An isoleucine sits on a helix of an exonuclease from Fusobacterium, with a leucine next door and a cysteine one turn back. Together they offer a greasy patch to a 67-residue minibinder.

The target, possibly just one domain of the enzyme: MKILYLDTETTGLTYRSTIIQLAAIVEIDGEIKETINLYCAPFPDSDISEEALSITKFTREEIFQFDSPQVVCQTFTQILGKYVDKYNKNDKFIVIGHNVKFDLDMLRNWAYRCNERFIASYIDFKNEFDTLAFTKCLKILGRLPQTENNKLETLCQAFQIPLENAHNALADTIAAKDLYHYLQNK

The starting binder: MTEDDVDLLRTVFVMLDRDGDERLSADNVRGSQVEEYYREYVRDADGTIDFEEFLEMMRRSGRRLLD

Predicted structure:
Amino acid sequence: MKILYLDTETTGLTYRSTIIQLAAIVEIDGEIKETINLYCAPFPDSDISEEALSITKFTREEIFQFDSPQVVCQTFTQILGKYVDKYNKNDKFIVIGHNVKFDLDMLRNWAYRCNERFIASYIDFKNEFDTLAFTKCLKILGRLPQTENNKLETLCQAFQIPLENAHNALADTIAAKDLYHYLQNK
Amino acid sequence: MTEDDVDLLRTVFVMLDRDGDERLSADNVRGSQVEEYYREYVRDADGTIDFEEFLEMMRRSGRRLLD
Repeated sequence: MKILYLDTETTGLTYRSTIIQLAAIVEIDGEIKETINLYCAPFPDSDISEEALSITKFTREEIFQFDSPQVVCQTFTQILGKYVDKYNKNDKFIVIGHNVKFDLDMLRNWAYRCNERFIASYIDFKNEFDTLAFTKCLKILGRLPQTENNKLETLCQAFQIPLENAHNALADTIAAKDLYHYLQNK
Repeated sequence: MTEDDVDLLRTVFVMLDRDGDERLSADNVRGSQVEEYYREYVRDADGTIDFEEFLEMMRRSGRRLLD
């Protein structure tokens, strides 16, 4: 089974927003193969929320010095292509993350704007595993204690999962992977 | 109730239905957070509910669990 743990930092929460940090972990048959941590400049026409930048601690000047989105997208798909035969429709990464539909929607739009029309050859955009949704399920089943909310930080604190740099895509990706494995044992 | 709520509740229903007969019994829900709603909705000790009845139960009484 090919798993891609995924988290992004973005310039906002809307369709005009874009990815500024793309983090992922490649796991093949239970073995970690590679960690991905890419920084990406906004498109010239992207909306940039100052609130989003303050949460991530990126400055506006800093993000425009990152590599172009086209270059970052090519790097990302080249990495994925090391593990996936893009001509086999059944050979795709299953994505795991926390509230990960947001990240998948952002990634799909971002790839399209980079003229990468075949990102779905590498990634299954329909059958993600969302640790937020599974946490809710396990709580309803009576297999997890209640917590203040279902935010990644809250769950990590409650379940003693390390998360040192919340709102950094790589740190959040690692924490979501550890949360996934924690939840699988419940 | 949103489509995401329905998807979540379908997963809950499938995991509670240990017998795989597409019906929930009192034994299936024992120990879960839906047990109290089940007892109010299904008064017959031998009663069971299907997924549509489970959704209706959750709409009427169990919506707090979906927040």

That isoleucine is the target's I140, and its neighbours are L141 and C137. The binder meets them with its first helix, a loop and part of its third helix. All structures and outcomes here are computer predictions, and none has been measured. Each variant is built on the running best and compared with it, and its changes are kept only if it comes out ahead. Changes always name binder residues.

Problem: What does G31A+L65Q do? Loop residue G31 grazes the target's L141 and G142, while L65 in the third helix rests on the target's I140.

Solution: The variant is far less likely to bind, by the model, which finds no dependable placement for it. Glutamine may be too polar a cover for I140, or the loop may need glycine's flexibility.

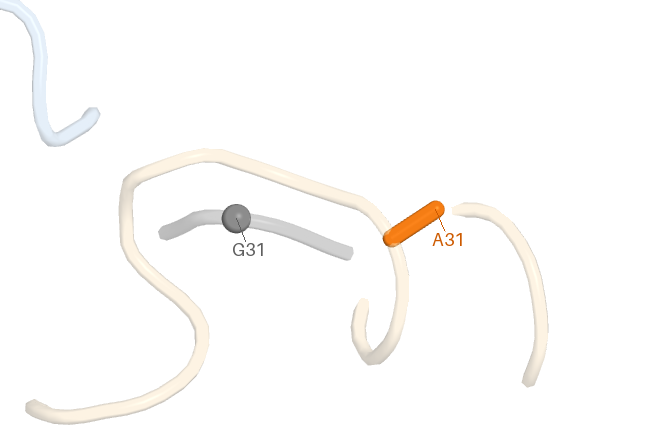
G31A laid onto the earlier design's pose, with no target residue near enough to draw; close-ups show old side chains in gray, new ones in orange and target residues in blue. Only one of the repeated predictions is pictured each time, with dashes for its possible hydrogen bonds; the text follows the consensus of the predictions, so the two can differ.

Problem: How does L16V+G31L fare? L16 in the first helix leans on the target's L141, close to where G31 passes.

Solution: The modelled interaction gets much weaker, and the binder's position becomes uncertain. Valine may fall short of L141, and leucine may crowd the loop.

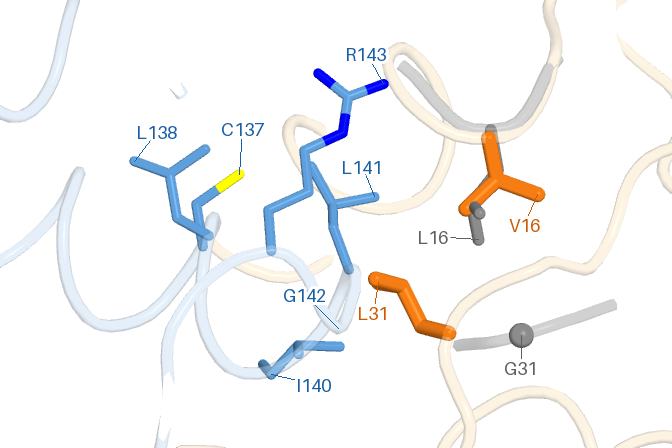
L16V+G31L laid onto the earlier pose, with target residues C137, L138, I140, L141, G142 and R143.

Problem: What comes of T11M+E36R? T11 in the first helix touches the target's C137, and E36 in the second has no lasting target contact.

Solution: The modelled interaction gets stronger, making this the running best. M11 keeps C137 and also reaches the target's A133 and F134, while R36 stays out of contact. A longer, nonpolar side chain covering more hydrophobic surface is the likely reason, though the two changes arrive together.

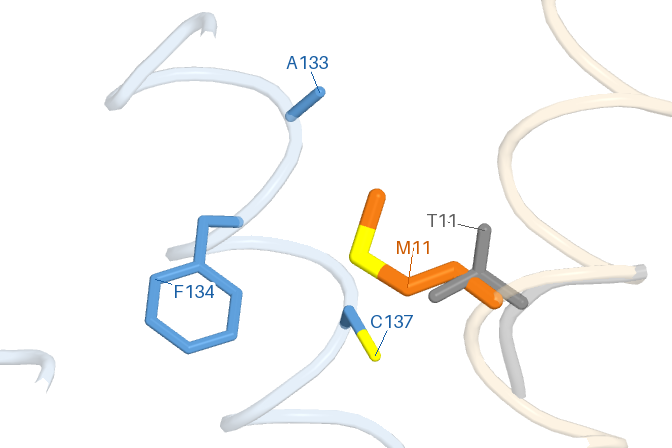
T11M beside the target's A133, F134 and C137.

Problem: What about L16M+Q33M+Y38F? L16 touches the target's L141. Loop residue Q33 lies against the target's I140, and their backbones share a hydrogen bond. Y38 in the second helix makes no steady contact.

Solution: By the model, this variant is more likely to bind, and all three changes carry forward. M16 and M33 keep the old contacts, F38 adds none, and the binder's L65 slips off I140. Methionine may suit I140's oily surface better than glutamine, but the contacts show no clear cause.

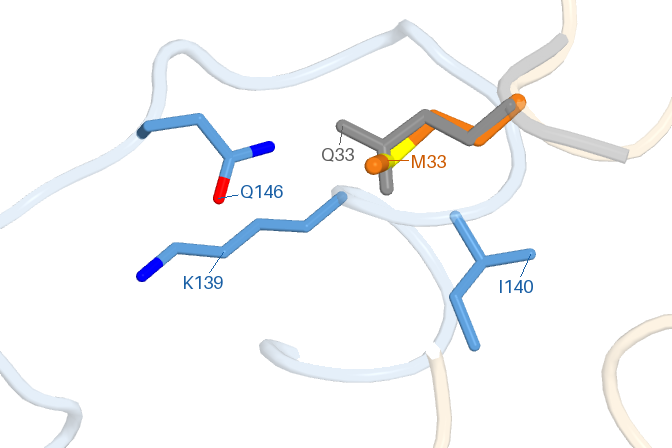
Q33M with target residues K139, I140 and Q146.

Problem: Does E40Q+R43P matter? Neither E40 in the second helix nor R43 in the following loop stays in touch with the target.

Solution: The modelled interaction strengthens, and the variant becomes the running best. Both new residues remain off the interface, though the binder's M33 now touches the target's Q146. Proline might stiffen the loop, but the contacts leave the gain largely unexplained.

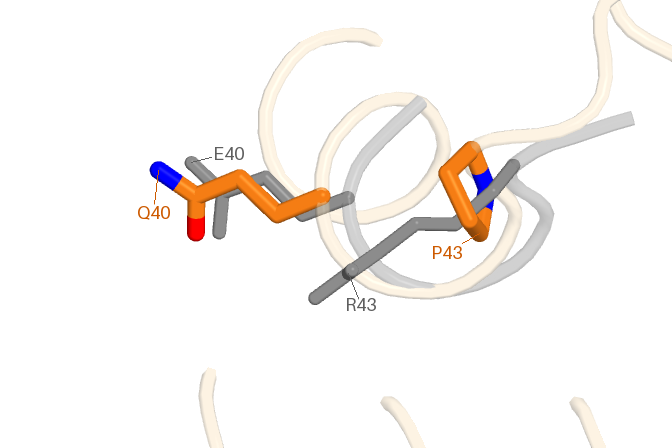
E40Q+R43P, with no target residue close enough to draw.

Problem: Where does M33F+V34E lead? M33 has its backbone bond to the target's I140 and touches I140 and Q146. V34, in the second helix, brushes I140.

Solution: Binding becomes far less likely in the model, and no convincing complex emerges. A rigid ring may not fit where methionine bends, and glutamate brings a charge next to a hydrophobic side chain.

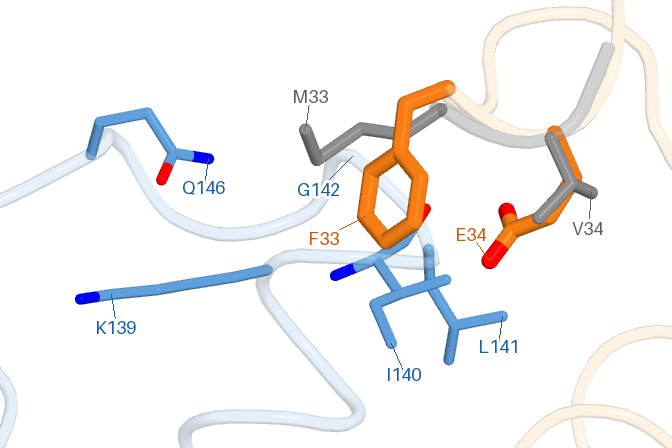
M33F+V34E laid onto the earlier pose, near the target's K139, I140, L141, G142 and Q146.

Problem: What happens with L8F+V12T+M33Q? In the first helix, L8 covers the target's K136, C137 and I140, and V12 covers C137 and I140. M33 sits against I140 and Q146.

Solution: The modelled interaction is much weaker, with no trustworthy arrangement of the pair. Glutamine at 33 was workable in the starting binder, so suspicion leans toward bulk at 8 or a hydroxyl at 12.

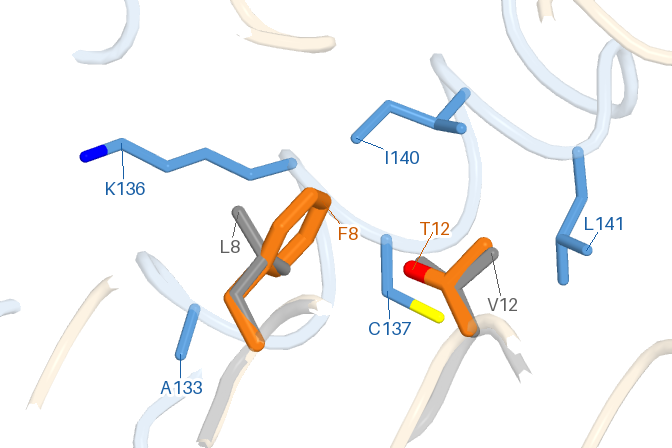
L8F+V12T laid onto the earlier pose, with the target's A133, K136, C137, I140 and L141.

Problem: How does the binder take M11F+S32E? M11 spans the target's A133, F134 and C137, and loop residue S32 touches its L141.

Solution: This variant is much less likely to bind, by the model, and cannot be placed with any certainty. Phenylalanine may be too rigid for methionine's spot, while glutamate sets a charge against leucine.

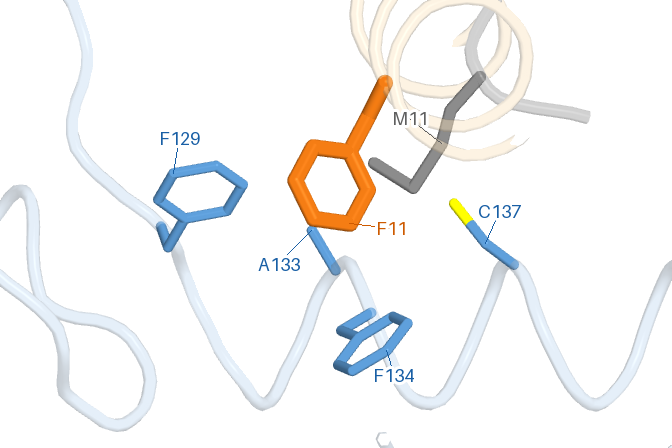
M11F among target residues F129, A133, F134 and C137.

Problem: What is the effect of V6I+M11T? V6 in the first helix has no steady target contact, and M11 lies across the target's A133, F134 and C137.

Solution: The modelled interaction weakens sharply. T11 touches only C137, I6 stays out of contact, and the binder's M33 picks up the target's K139. This mirrors the earlier gain with T11M and suggests that methionine's reach matters, although V6I could contribute.

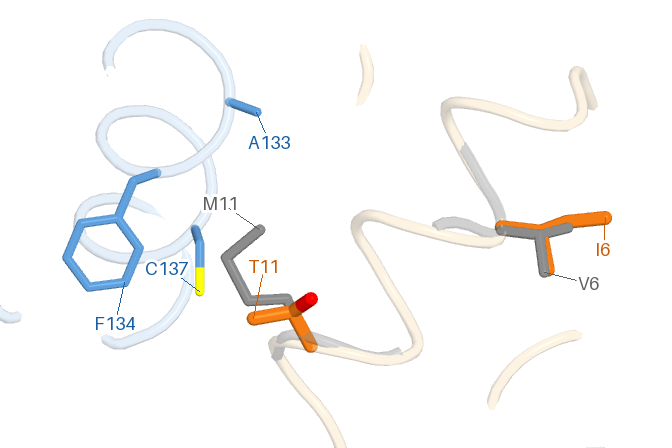
V6I+M11T, with the target's A133, F134 and C137.

Problem: What follows from L8V+M15L? L8 touches the target's K136, C137 and I140, while M15, further along the first helix, touches its F134 and L141.

Solution: The model finds this variant more likely to bind, so it takes over as the running best. V8 trades I140 for the target's A133, and L15 keeps L141 but gives up F134. More compact side chains may let the helix seat more comfortably, though neither change is tested alone.

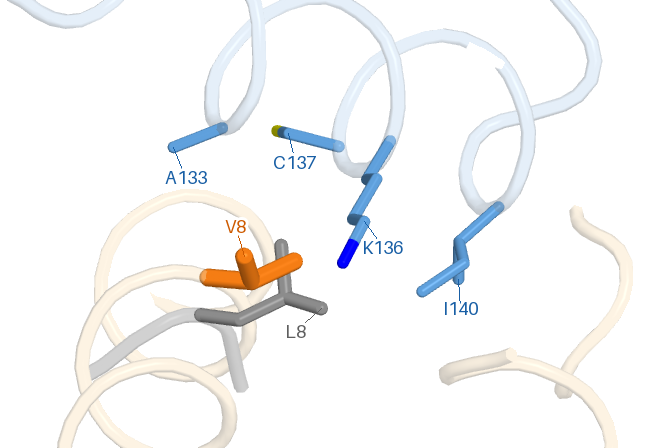
L8V with the target's A133, K136, C137 and I140.

Problem: How does L9Q+L66Q turn out? L9 in the first helix skims the target's I140, and L66 in the third skims K136 and I140.

Solution: The modelled interaction gets far weaker, and the binder has no reliable position. Despite their light contacts, these leucines may shield the patch from water or hold the binder's helices together, jobs that suit glutamine poorly.

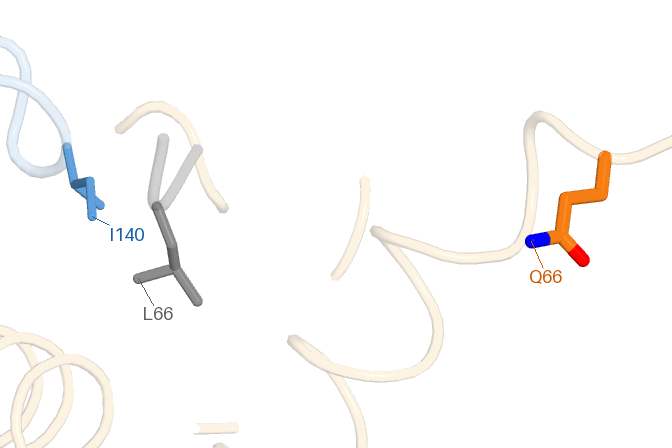
L66Q laid onto the earlier pose, beside the target's I140.

Problem: What does L15K+V34M bring? L15 rests against the target's L141, and V34 just reaches its I140.

Solution: By the model, binding is far less likely, and the complex is poorly defined. Burying lysine's charge against L141 is a plausible cost, since both methionine and leucine work at 15. The longer side chain at 34 may also interfere.

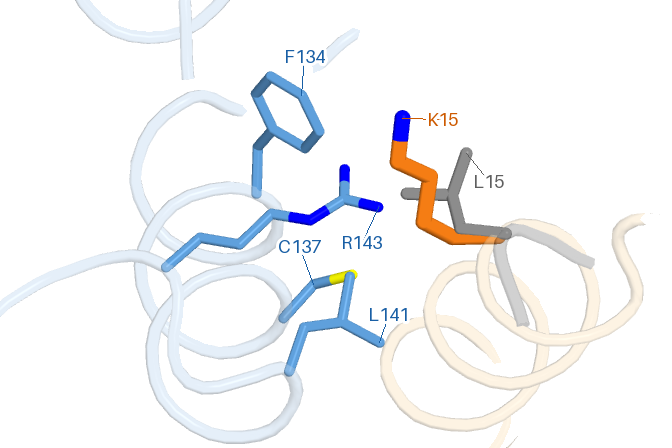
L15K laid onto the earlier pose, with the target's F134, C137, L141 and R143.

Problem: What about D4Q+L9F? D4, early in the first helix, forms a salt bridge with the target's K101, and L9 lightly touches its I140.

Solution: The modelled interaction is about the same, so neither change is kept. Q4 only brushes the target's N99 and K101, while F9 makes fuller contact with I140. Better packing may offset the lost salt bridge, or both effects may be small.

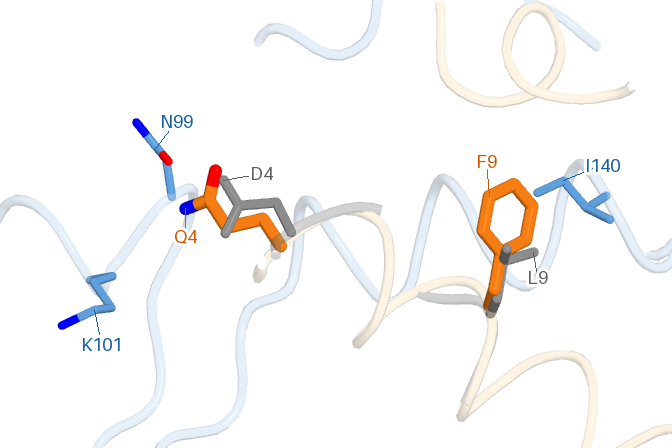
D4Q+L9F with target residues N99, K101 and I140.

Problem: How does M11F+D67N compare? M11 contacts the target's A133, F134 and C137, and the terminal D67 grazes its N150.

Solution: The variant is far less likely to bind, by the model. F11 keeps F134 and C137 but loses A133, and N67 gains a backbone hydrogen bond to N150. Both variants carrying M11F fare badly, which suggests that this spot needs flexibility as well as hydrophobicity.

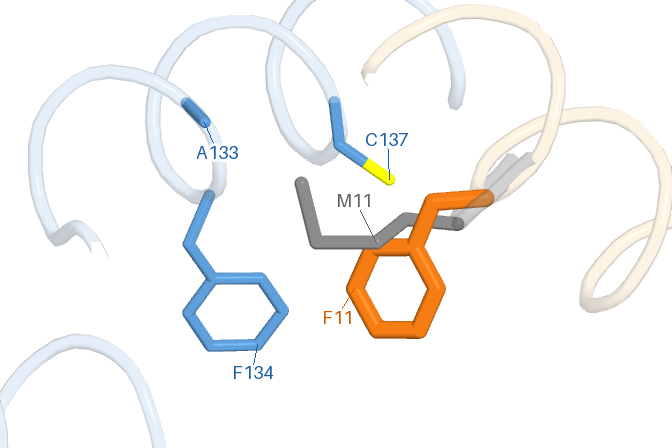
M11F against the target's A133, F134 and C137.

Problem: What results from M33W+D67Q? M33 touches the target's I140 and bonds to its backbone, while D67 sits at the fringe of the target's N150.

Solution: The modelled interaction becomes much weaker. W33 keeps both links to I140 and Q67 still grazes N150, so the contacts do not explain the drop. Both aromatic rings tried at 33 appear in poor variants, but so do both replacements for D67.

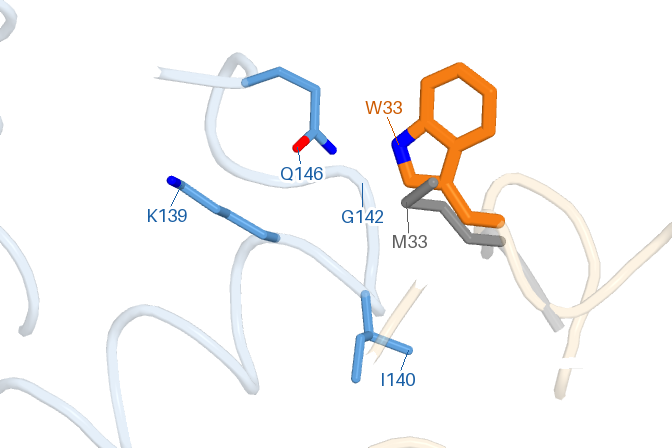
M33W near target residues K139, I140, G142 and Q146.

Problem: What does D4Y+M16F do? D4 pairs with the target's K101, and M16 touches its L141.

Solution: The model rates binding as far less likely. Y4 loses the salt bridge but hydrogen-bonds to the target's D130 and the backbone of A133, and lies against L132, A133 and K136. F16 still touches L141. Extra contacts do not guarantee a better prediction, and either ring may nudge the helix out of its preferred seat.

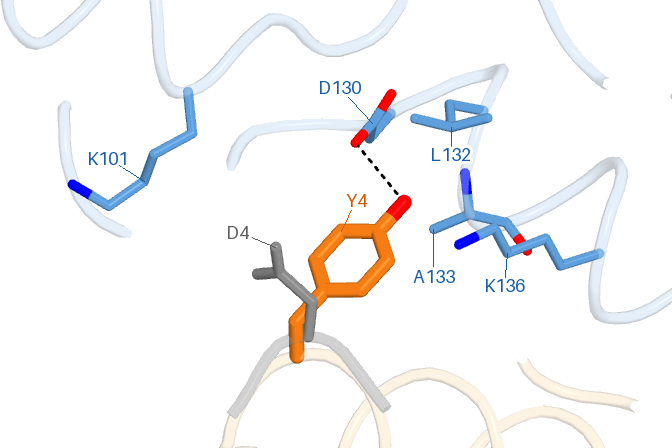
D4Y with the target's K101, D130, L132, A133 and K136.

Problem: How does M11Q+S32P perform? M11 covers the target's A133, F134 and C137, and S32 meets its L141.

Solution: A far weaker modelled interaction results, with no credible placement. Glutamine has roughly methionine's length, but its polar tip probably suits this surface poorly. Proline may also distort the loop just before its backbone bond to the target's I140.

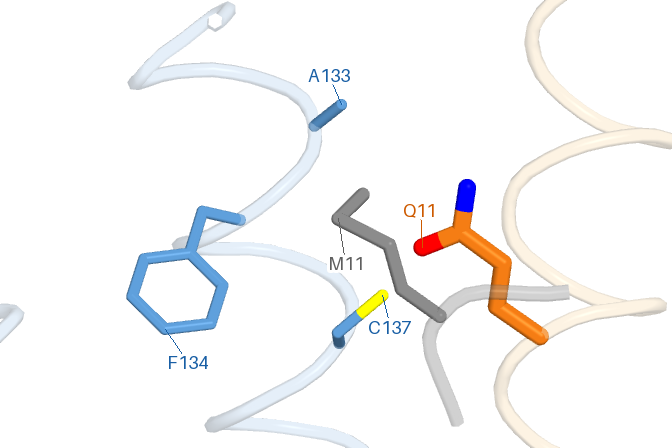
M11Q beside the target's A133, F134 and C137.

Problem: What comes of G31D+L66I? G31 passes lightly over the target's L141 and G142, and L66 over its K136 and I140.

Solution: The variant is much less likely to bind, by the model. D31 keeps the same faint contacts and I66 loses only a brush with K136, which explains little. Every variant replacing G31 fares badly, hinting that the loop needs glycine, though each carries another change too.

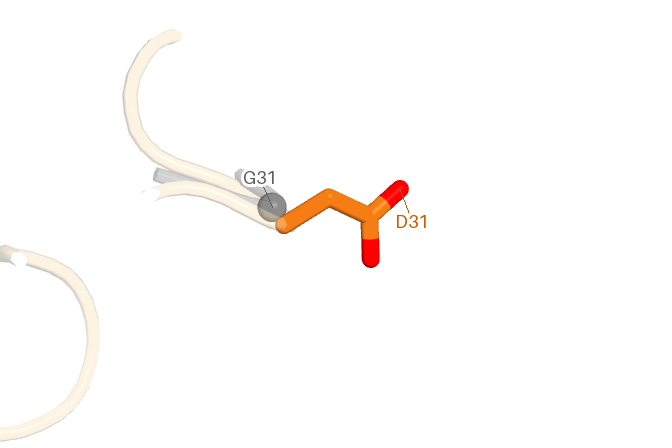
G31D, with no target residue near enough to draw.

The best design overall carries L8V+T11M+M15L+L16M+Q33M+E36R+Y38F+E40Q+R43P. It is far more likely to bind than the starting binder, by the model, and its interface is confidently predicted.

The final binder: MTEDDVDVLRMVFVLMDRDGDERLSADNVRGSMVERYFRQYVPDADGTIDFEEFLEMMRRSGRRLLD

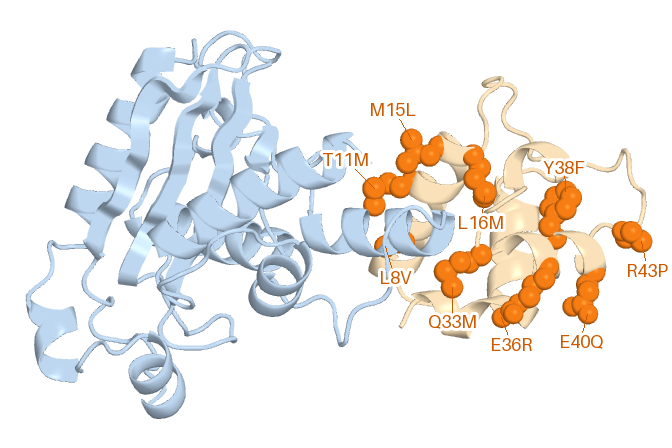
The final complex, with the target in pale blue, the binder in pale orange and side chains that differ from the start as orange spheres.

For this target, the predictions favor a closely fitted nonpolar face against the helix from A133 to L141. The clearest preference is for the binder's M11, long and flexible enough to span the target's A133, F134 and C137. Compact V8 and V12 flank it over C137, while the binder's L15, M16 and small S32 meet the target's L141. The target's I140 is covered by V12, L65 and M33, which also supplies the backbone hydrogen bond. At the edge, the binder's D4 and D7 form salt bridges with the target's K101, although the one from D4 appears dispensable, at least alongside L9F.

The predictions also favor keeping the binder's G31 and hydrophobic side chains at 9 and 66. They argue against aromatic rings at binder positions 8, 11, 16 and 33, and against new charged or polar groups facing the greasy patch. Since every variant combines changes, these preferences are inferences, firmest where a pattern repeats.